User: How can a nanobody grip a mostly helical patch where oily and aromatic side chains, which favor burial, lie among carboxylates that need water or polar partners? The target is AnsR, an HTH-type transcriptional regulator from Bacillus subtilis.

Target sequence: MNLDRLTELRKKKNWSLQYTADLLGIAKSTYAGYESGYRRPSLEALAMLADLFDTTCDELLGREKQKQTAPQAIELATWSSLDFTISVDGQPLSEDEIIQLITFIRTKRKVQEELS

Starting nanobody: QVQLQESGGGLVQAGGSLRLSCTTSGFTSGVLVYSWFRQAPGEEREFVGAINAASGRTYYADSVKGRFTISRDNAKNTFYLQMNSLKTEDTAVYYCAARVNRRYYGGYIRSRFYWGQGTQVTVSS

Predicted structure:
Amino acid sequence: MNLDRLTELRKKKNWSLQYTADLLGIAKSTYAGYESGYRRPSLEALAMLADLFDTTCDELLGREKQKQTAPQAIELATWSSLDFTISVDGQPLSEDEIIQLITFIRTKRKVQEELS
Amino acid sequence: QVQLQESGGGLVQAGGSLRLSCTTSGFTSGVLVYSWFRQAPGEEREFVGAINAASGRTYYADSVKGRFTISRDNAKNTFYLQMNSLKTEDTAVYYCAARVNRRYYGGYIRSRFYWGQGTQVTVSS
């Protein structure tokens, strides 16, 4: 577990131990225990730490996976070959809805080309 | 719905004082910290100070210690930033914020900041 990362993240924000603990709703001694390694966070506490510092649980755990510096593009026209669903407002899109979106975007792009 | 609204901003001469107010509404229980931040043009938003909702403990950035005071009036759902001995370097848009525990679908708890829209403070020389 890479707990030195917590100290770095807190100091970058110029936060005291007490203020950081307050942002998490926990005691200062509990938070200081996480930074020192004296106390191991629960899974819920680890998730809260990651959210507070805009990082991942893997980063905080010291899992040294190389992240791609460029995001992987997703091609919507071939979405059916992917192992995940596409949602809007927490609702998965139907196949018909996806086809309509693709058609709409293709039409919009053609109109924009004709106006340029 | 959770809302924060700043008021009290304006133009003031260096050495002067100004009090900002932040009125909160739509909060259930779970507020952890009330905070003030500021942002000058072309700069990142920076921490100014905060007050712990339960204990009343206050925190200040080094640049404002001794000049700014944070207080809260629970009966009015309002917290304040009293700014004294103002400097031209204090010119910024000031934002109030609250850090709140929130229960999400599935029962887990996360905390997050809620932000006001900002109020301009301009300190003239």

Advisor: It has to cover nonpolar surface without stranding the charges nearby, and the starting nanobody has no reliably predicted way of doing so. All structures and binding changes here come from computation, not from measurement. Residues are numbered sequentially along each chain, with no antibody numbering scheme. Each mutant is compared with the parent, meaning the best design so far.

User: Is p.Arg99Phe, in the binder's CDR3, predicted to be a gain-of-affinity substitution?

Advisor: No, predicted affinity stays just as poor, and the edit is dropped. An aromatic ring replaces a flexible, positively charged side chain, but neither version settles into a trustworthy pose, so there are no contacts to compare.

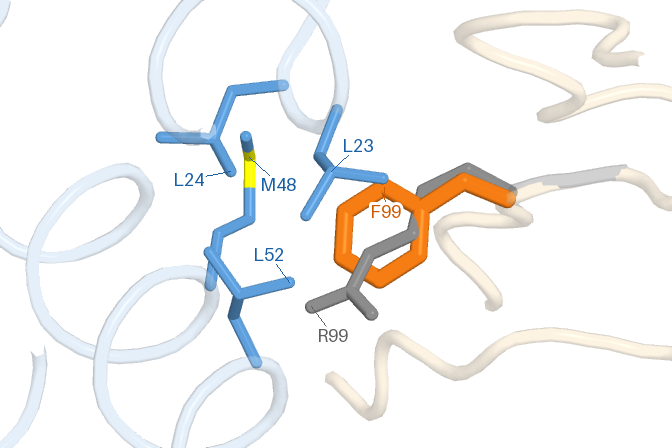
The p.Arg99Phe edit near target Leu23, Leu24, Met48 and Leu52, with the old binder laid onto the new pose, the old side chain gray, the new one orange and target residues blue. Only one of the repeated predictions is pictured each time, with dashes for its possible hydrogen bonds; only those that persist from model to model count as bonds in the text.

User: Describe the change in predicted affinity resulting from p.Val33Phe/p.Arg99Phe.

Advisor: Predicted affinity holds steady at the same poor level. Placing a ring in CDR1 as well as CDR3 offers more nonpolar surface, yet the binder's placement remains uncertain. The starting design is still the parent.

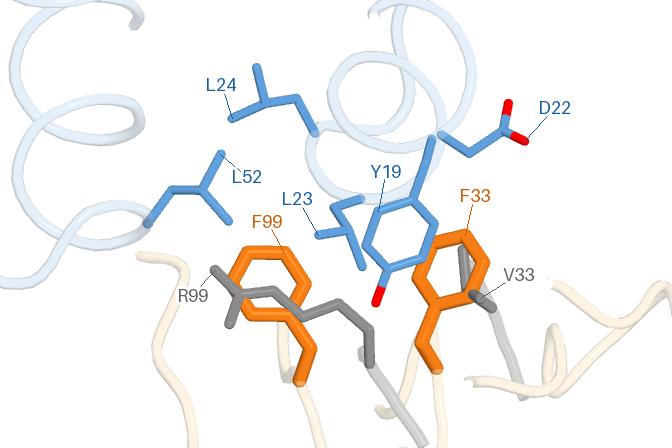
The p.Val33Phe/p.Arg99Phe edits with target Tyr19, Asp22, Leu23, Leu24 and Leu52.

User: How is the computed thermodynamic favorability of binding affected by p.Tyr59Arg?

Advisor: It is unaffected in the prediction, so Tyr59 stays. Arginine at this CDR2 position could in principle pair with a target carboxylate, but no dependable complex emerges to support that idea.

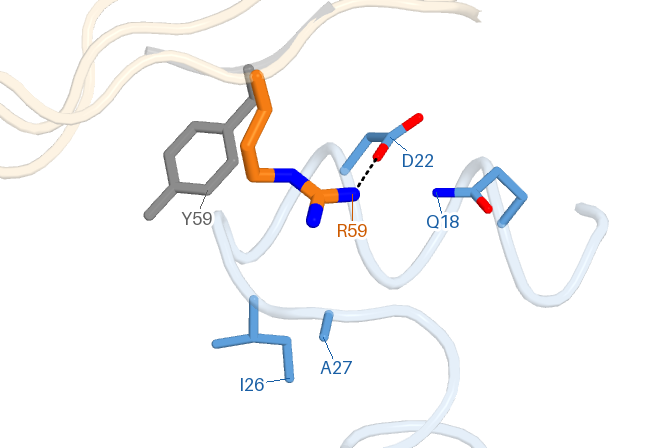
The p.Tyr59Arg edit near target Gln18, Asp22, Ile26 and Ala27, with the old binder overlaid on the new pose.

User: Does p.Tyr59His bring a gain in predicted affinity?

Advisor: No, modelled affinity is unchanged. Histidine puts a smaller, more polar ring at the same CDR2 position, and the binder still lacks a well-defined seat on the target. The edit is left behind.

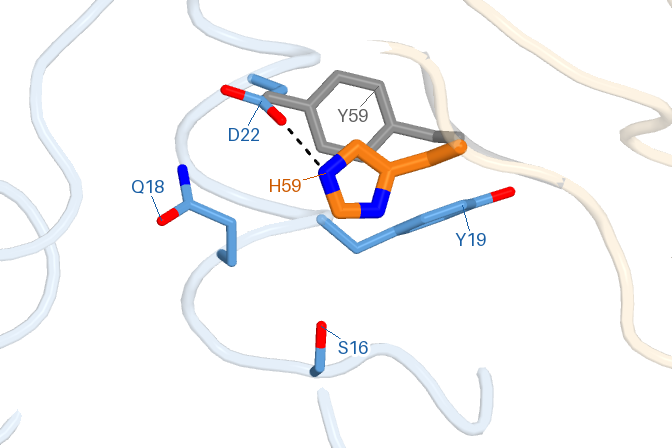
The p.Tyr59His edit near target Ser16, Gln18, Tyr19 and Asp22, with the old binder overlaid on the new pose.

User: Describe what p.Ser35Lys does to predicted affinity.

Advisor: Predicted affinity remains as weak as before. A small hydroxyl side chain in CDR1 becomes a long, charged one without yielding a credible docking arrangement. The parent keeps Ser35.

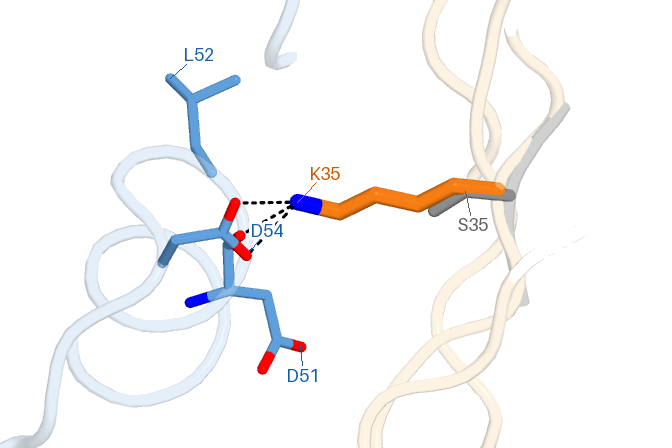
The p.Ser35Lys edit near target Asp51, Leu52 and Asp54, with the old binder overlaid on the new pose.

User: How does p.Leu32Asn/p.Arg99Tyr affect the modelled favorability of binding?

Advisor: It goes up greatly in the prediction, and this mutant becomes the parent. There is now a defined pose. In CDR1, Asn32 hydrogen-bonds to the backbone of target Leu23, while in CDR3, Tyr99 rests against target Leu23 and Leu52.

An amide can satisfy a backbone polar group as leucine cannot, and an aromatic ring plausibly suits a leucine surface better than a charged arginine does. Since the edits arrive together, this comparison cannot divide the credit.

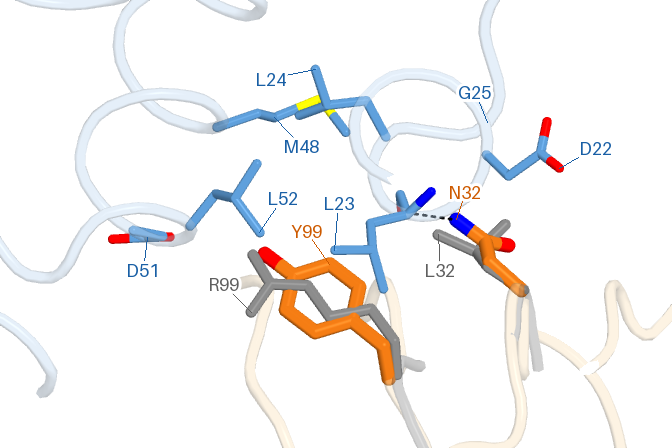
The p.Leu32Asn/p.Arg99Tyr edits near target residues including Asp22, Leu23, Met48 and Leu52, with the old binder overlaid on the new pose.

User: Is p.Tyr99Leu/p.Tyr114Asn expected to improve affinity?

Advisor: No, it reduces predicted affinity sharply, and both CDR3 edits are discarded. In the parent, Tyr99 covers target Leu23 and Leu52, whereas Tyr114 has no consistent contact with the target. The mutant cannot be placed reliably. Leucine may lack the ring's reach, or Tyr114 may support the loop's shape, and either loss could be responsible.

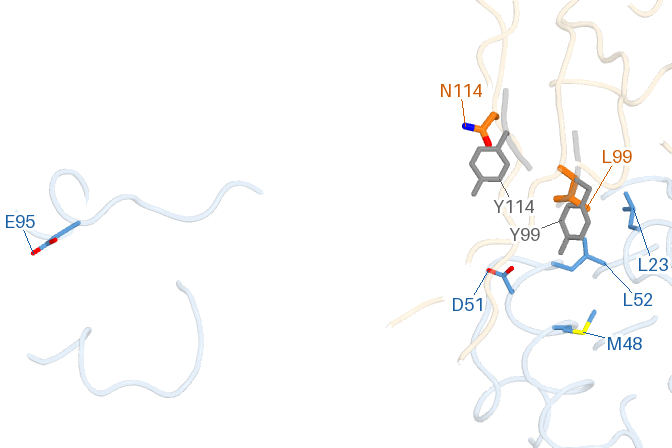
The p.Tyr99Leu/p.Tyr114Asn edits with target Leu23, Met48, Asp51, Leu52 and Glu95.

User: Describe the change in predicted affinity with p.Val33Tyr.

Advisor: Predicted affinity falls steeply, so Val33 stays. This CDR1 valine nestles against target Tyr19, Asp22 and Leu23, and with tyrosine there the pose is no longer well defined. The likely reason is that a compact, branched side chain fits a space too tight for a phenol ring.

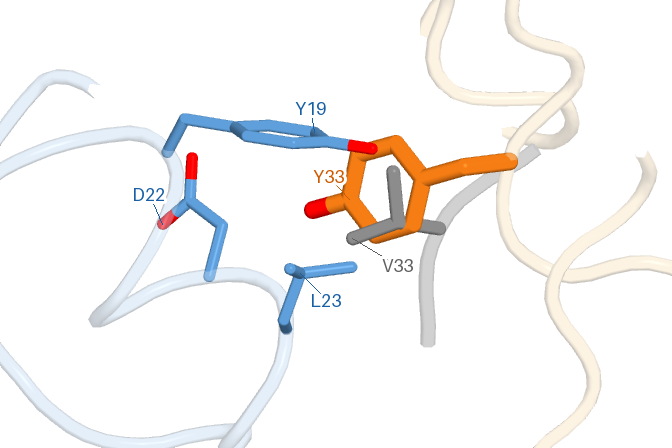
The p.Val33Tyr edit with target Tyr19, Asp22 and Leu23.

User: What happens to the computed favorability of binding with p.Tyr108Lys/p.Phe113Met?

Advisor: Computed favorability goes down a long way, and neither CDR3 edit is kept. The parent's Tyr108 lies across target Glu44, Ala47 and Met48 and hydrogen-bonds to Asp51. Lysine holds no lasting contact, despite those acids. Binder Phe113 touches target Trp15 and Leu23, while methionine retains only Leu23.

Elsewhere, binder Ser35 and Phe37 gain contact with target Tyr19, and binder Asn101 with Met48, but binder Phe47 leaves target Trp15 and binder Arg57 leaves Gln18. Lost aromatic packing probably outweighs the gains, though each edit's share is unknown.

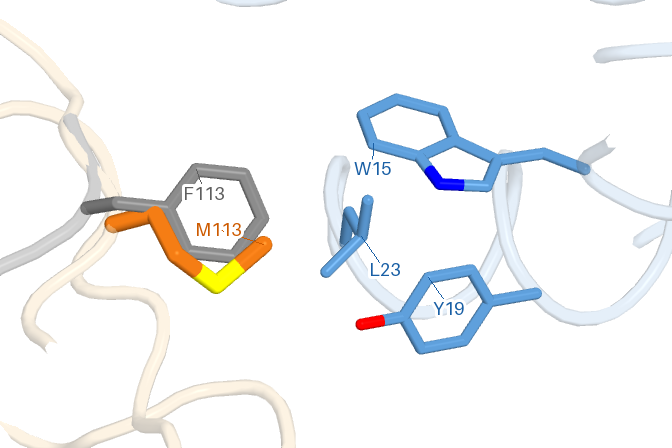
The p.Phe113Met edit with target Trp15, Tyr19 and Leu23.

User: Does p.Tyr99Arg/p.Tyr108Arg give a predicted gain in affinity?

Advisor: No, it greatly reduces modelled affinity, and the parent stands. The edits remove the CDR3 ring on target Leu23 and Leu52 and the one on Glu44, Ala47 and Met48, and no convincing pose remains. Positive charge apparently cannot replace that combined packing, even at a site bearing acids.

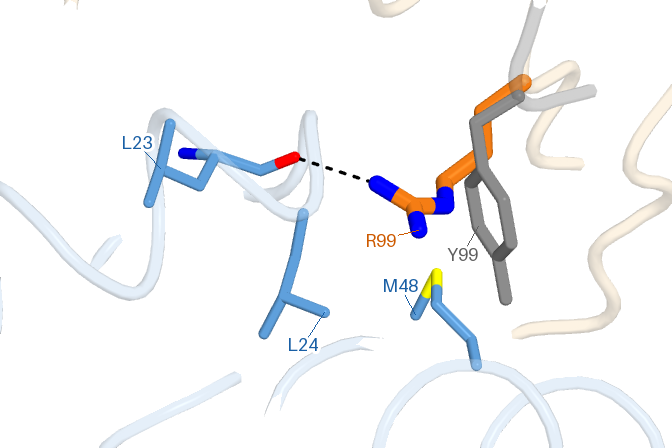
The p.Tyr99Arg edit near target Leu23, Leu24 and Met48, with the old binder overlaid on the new pose.

User: Describe how predicted affinity responds to p.Asn52Arg/p.Arg103Ile.

Advisor: Predicted affinity falls heavily, so both edits are dropped. In the parent, Asn52 of CDR2 hydrogen-bonds to target Asp22, and Arg103 of CDR3 forms a salt bridge with target Glu44. The mutant's placement is uncertain. Isoleucine cannot make the salt bridge, and arginine may be too long to stand in for asparagine, but the two effects are not separated.

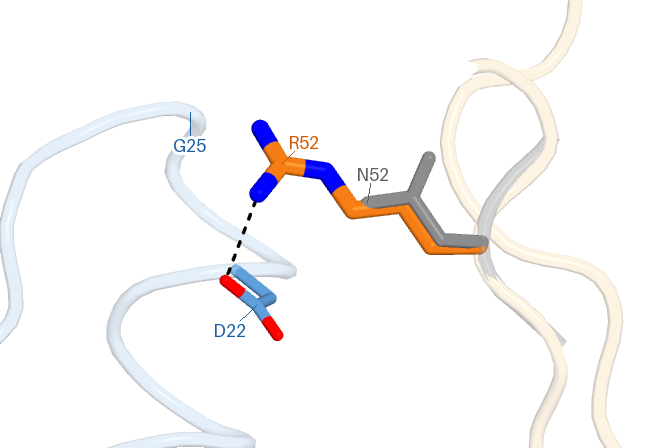
The p.Asn52Arg edit near target Asp22 and Gly25, with the old binder overlaid on the new pose.

User: How is the predicted favorability of binding affected by the reversion p.Asn32Leu?

Advisor: It goes down markedly in the model, and Asn32 is retained. The hydrogen bond to the backbone of target Leu23 disappears, and leucine only grazes the target from Asp22 to Gly25. Binder Tyr108 gains packing against target Asp51, but binder Phe47 loses Trp15, and binder Ser111 loses its backbone hydrogen bond to Asp51.

This isolates position 32, showing that Tyr99 alone does not deliver the whole earlier gain. Leucine seems to fit this edge poorly enough to disturb distant contacts.

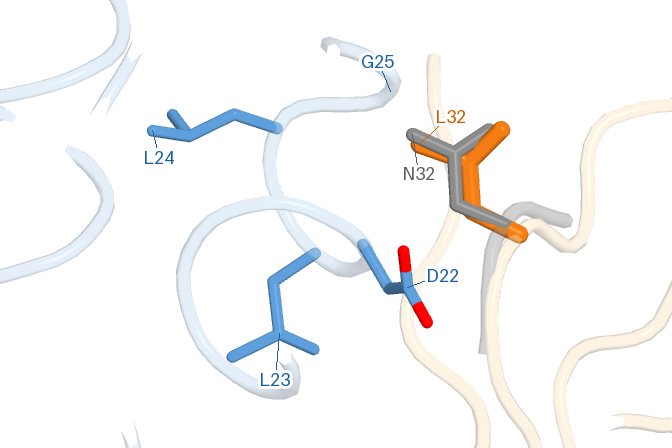
The p.Asn32Leu edit with target Asp22, Leu23, Leu24 and Gly25.

User: Is p.Arg102Val/p.Arg110Phe a gain-of-affinity pair in the prediction?

Advisor: No, predicted affinity is about the same, and the parent stays. Neither arginine nor valine at 102 engages the target consistently, and either residue at 110 merely brushes target Asp51. Binder Asn101 picks up contact with target Met48 and a hydrogen bond to the Leu23 backbone, with no net benefit. These CDR3 positions probably tolerate change because they are peripheral.

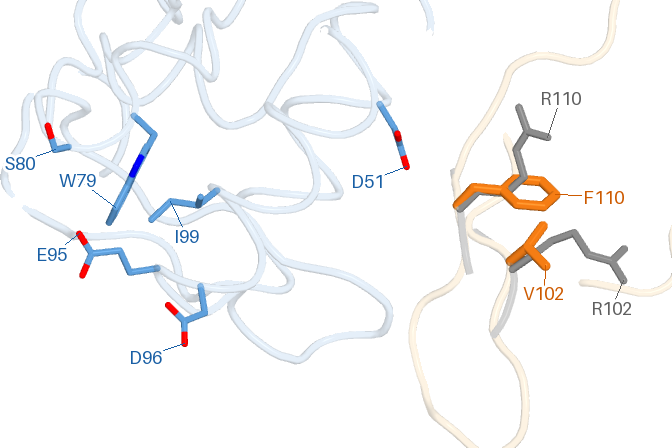
The p.Arg102Val/p.Arg110Phe edits with target Asp51, Trp79, Ser80, Glu95, Asp96 and Ile99.

User: Describe the change in predicted affinity resulting from p.Asn32Leu/p.Asn101Pro.

Advisor: Predicted affinity falls far below the parent's, and the mutant is set aside. The parent's Asn32 bonds to the backbone of target Leu23 and its Asn101 skims Met48, whereas the mutant has no dependable pose. Proline may distort CDR3, but Leu32 is already very costly alone, so proline's own effect is unclear.

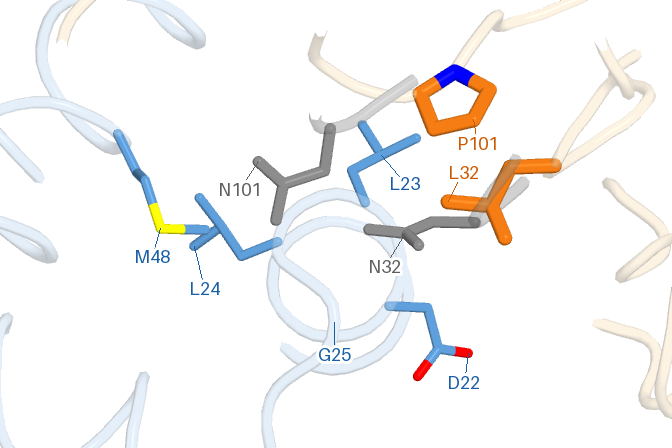
The p.Asn32Leu/p.Asn101Pro edits with target Asp22, Leu23, Leu24, Gly25 and Met48.

User: How does the modelled favorability of binding respond to p.Asn32Val/p.Tyr104Lys?

Advisor: It is essentially unaffected in the prediction, and neither edit is carried forward. Val32 gives up the backbone hydrogen bond and only lightly meets target Asp22 and Leu23. Binder Val33 loses contact with target Tyr19 and Asp22, and binder Asn52 loses its bond to Asp22.

In CDR3, where Tyr104 has no stable partner, Lys104 touches target Ser81 and hydrogen-bonds to its backbone. Binder Arg102 also reaches target Asp83 and bonds to the backbones of Ser80 and Leu82. These additions may offset the losses, or valine may simply be easier to accommodate than leucine.

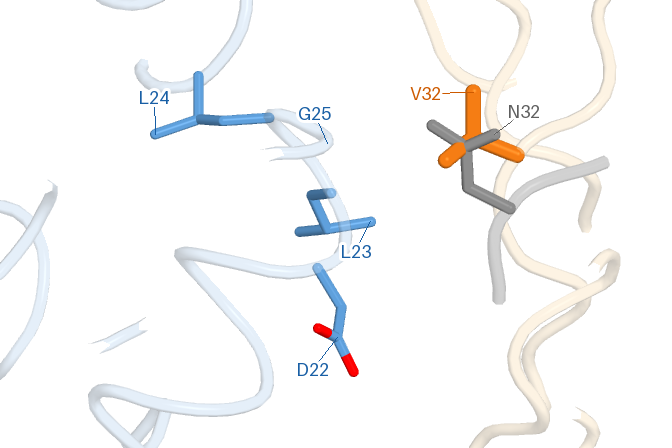
The p.Asn32Val edit with target Asp22, Leu23, Leu24 and Gly25.

User: Is p.Asn101Leu predicted to be a gain-of-affinity substitution?

Advisor: Yes, predicted affinity improves, and this mutant becomes the parent. Asparagine at this CDR3 position makes only glancing contact with target Met48, while leucine packs against it. A nonpolar side chain probably suits methionine because it buries surface without stripping water from an amide.

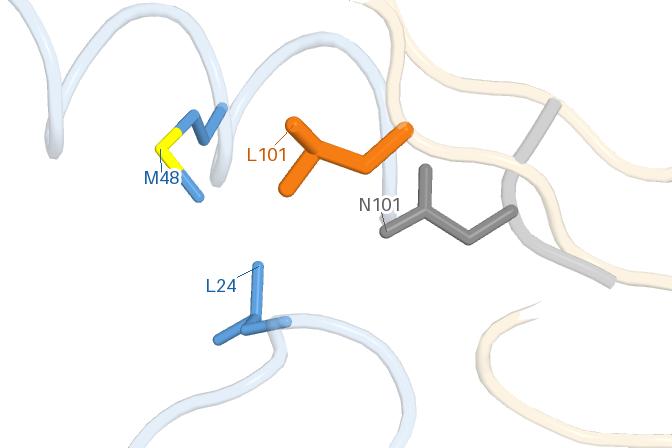
The p.Asn101Leu edit with target Leu24 and Met48.

User: Describe the effect of p.Tyr108Arg on predicted affinity.

Advisor: Predicted affinity falls, so Tyr108 stays. Its packing on target Glu44, Ala47 and Met48 and its hydrogen bond to Asp51 vanish, and arginine finds no steady partner. The salt bridge from binder Arg103 to Glu44 also goes, as does the contact of binder Tyr59 with target Gln18.

Binder Asn32 gains a bond to the backbone of target Asp22, and binder Ser35 and Phe37 meet target Tyr19, without making up the loss. This single edit suggests that the helix favors a flat ring with a hydroxyl over a flexible opposite charge.

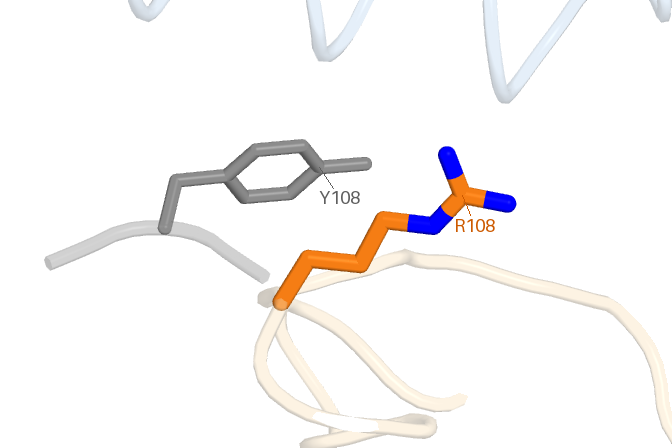
The p.Tyr108Arg edit, with the old binder overlaid on the new pose and no target residue near enough to draw.

User: How is the computed favorability of binding affected by p.Val31Thr/p.Phe113Trp?

Advisor: Computed favorability goes up, and both edits are kept. Position 31 in CDR1 has no persistent target contact as either valine or threonine. In CDR3, Trp113 meets target Trp15 and Leu23, as phenylalanine does. Binder Tyr99 gains a hydrogen bond to the backbone of target Leu52, and binder Leu101 now reaches Leu24, while binder Asn32 loses its bond to the Leu23 backbone.

The larger ring may fill the space better and shift the binder's seating, but an indirect contribution from Thr31 cannot be excluded.

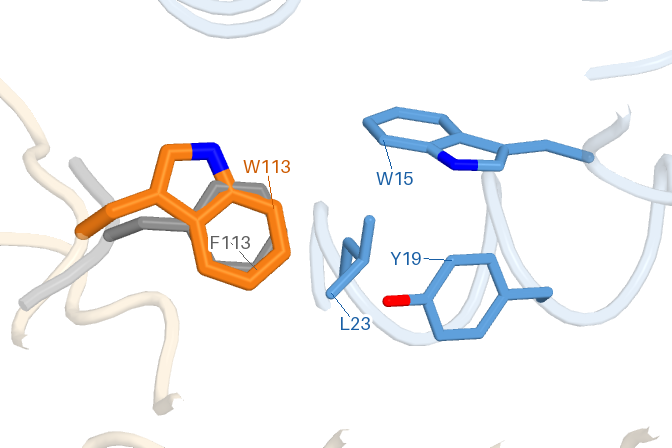
The p.Phe113Trp edit with target Trp15, Tyr19 and Leu23.

User: Which design comes out best overall?

Advisor: The one carrying p.Val31Thr/p.Leu32Asn/p.Arg99Tyr/p.Asn101Leu/p.Phe113Trp. It is predicted to bind far better than the start, with a confidently modelled interface.

Final sequence: QVQLQESGGGLVQAGGSLRLSCTTSGFTSGTNVYSWFRQAPGEEREFVGAINAASGRTYYADSVKGRFTISRDNAKNTFYLQMNSLKTEDTAVYYCAAYVLRRYYGGYIRSRWYWGQGTQVTVSS

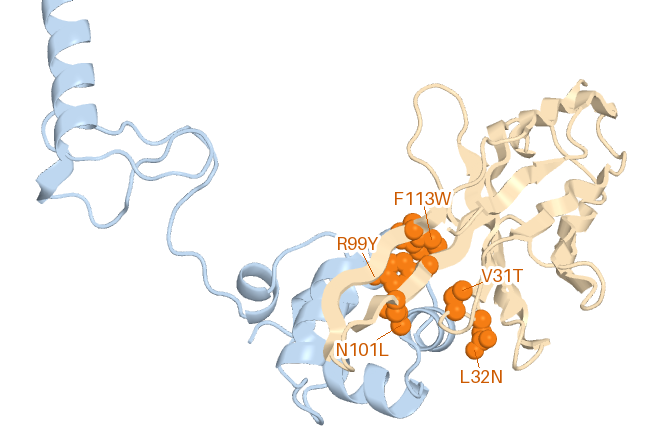
The whole final complex, with the target pale blue, the binder pale orange and side chains that differ from the start as orange spheres.

User: What does this target want from a binder?

Advisor: The predictions favor aromatic and nonpolar CDR3 side chains over the target's oily surface: Tyr99 on Leu23 and Leu52, Leu101 on Leu24 and Met48, Trp113 on Trp15 and Leu23, and Tyr108 along Glu44, Ala47, Met48 and Asp51. Both tyrosines add hydrogen bonds. Single edits support Leu101 and Tyr108, while the case for Tyr99 and Trp113 rests mainly on paired edits and contacts.

Around target Tyr19, the modelled interface uses the binder's small Val33, Ser35 and Ala50 and the rings of Tyr59 and framework Phe47. Polar partners attend to the acids, with binder Asn52 and Tyr59 bonding to target Asp22 and binder Arg103 pairing with Glu44. At binder position 32, asparagine is strongly favored over leucine, although its hydrogen bond is absent from the final design and so may not be the whole reason.

The predictions argue against leucine at 32, a bulky ring at 33, and trading the interface tyrosines for lysine or arginine merely because the target has acids nearby.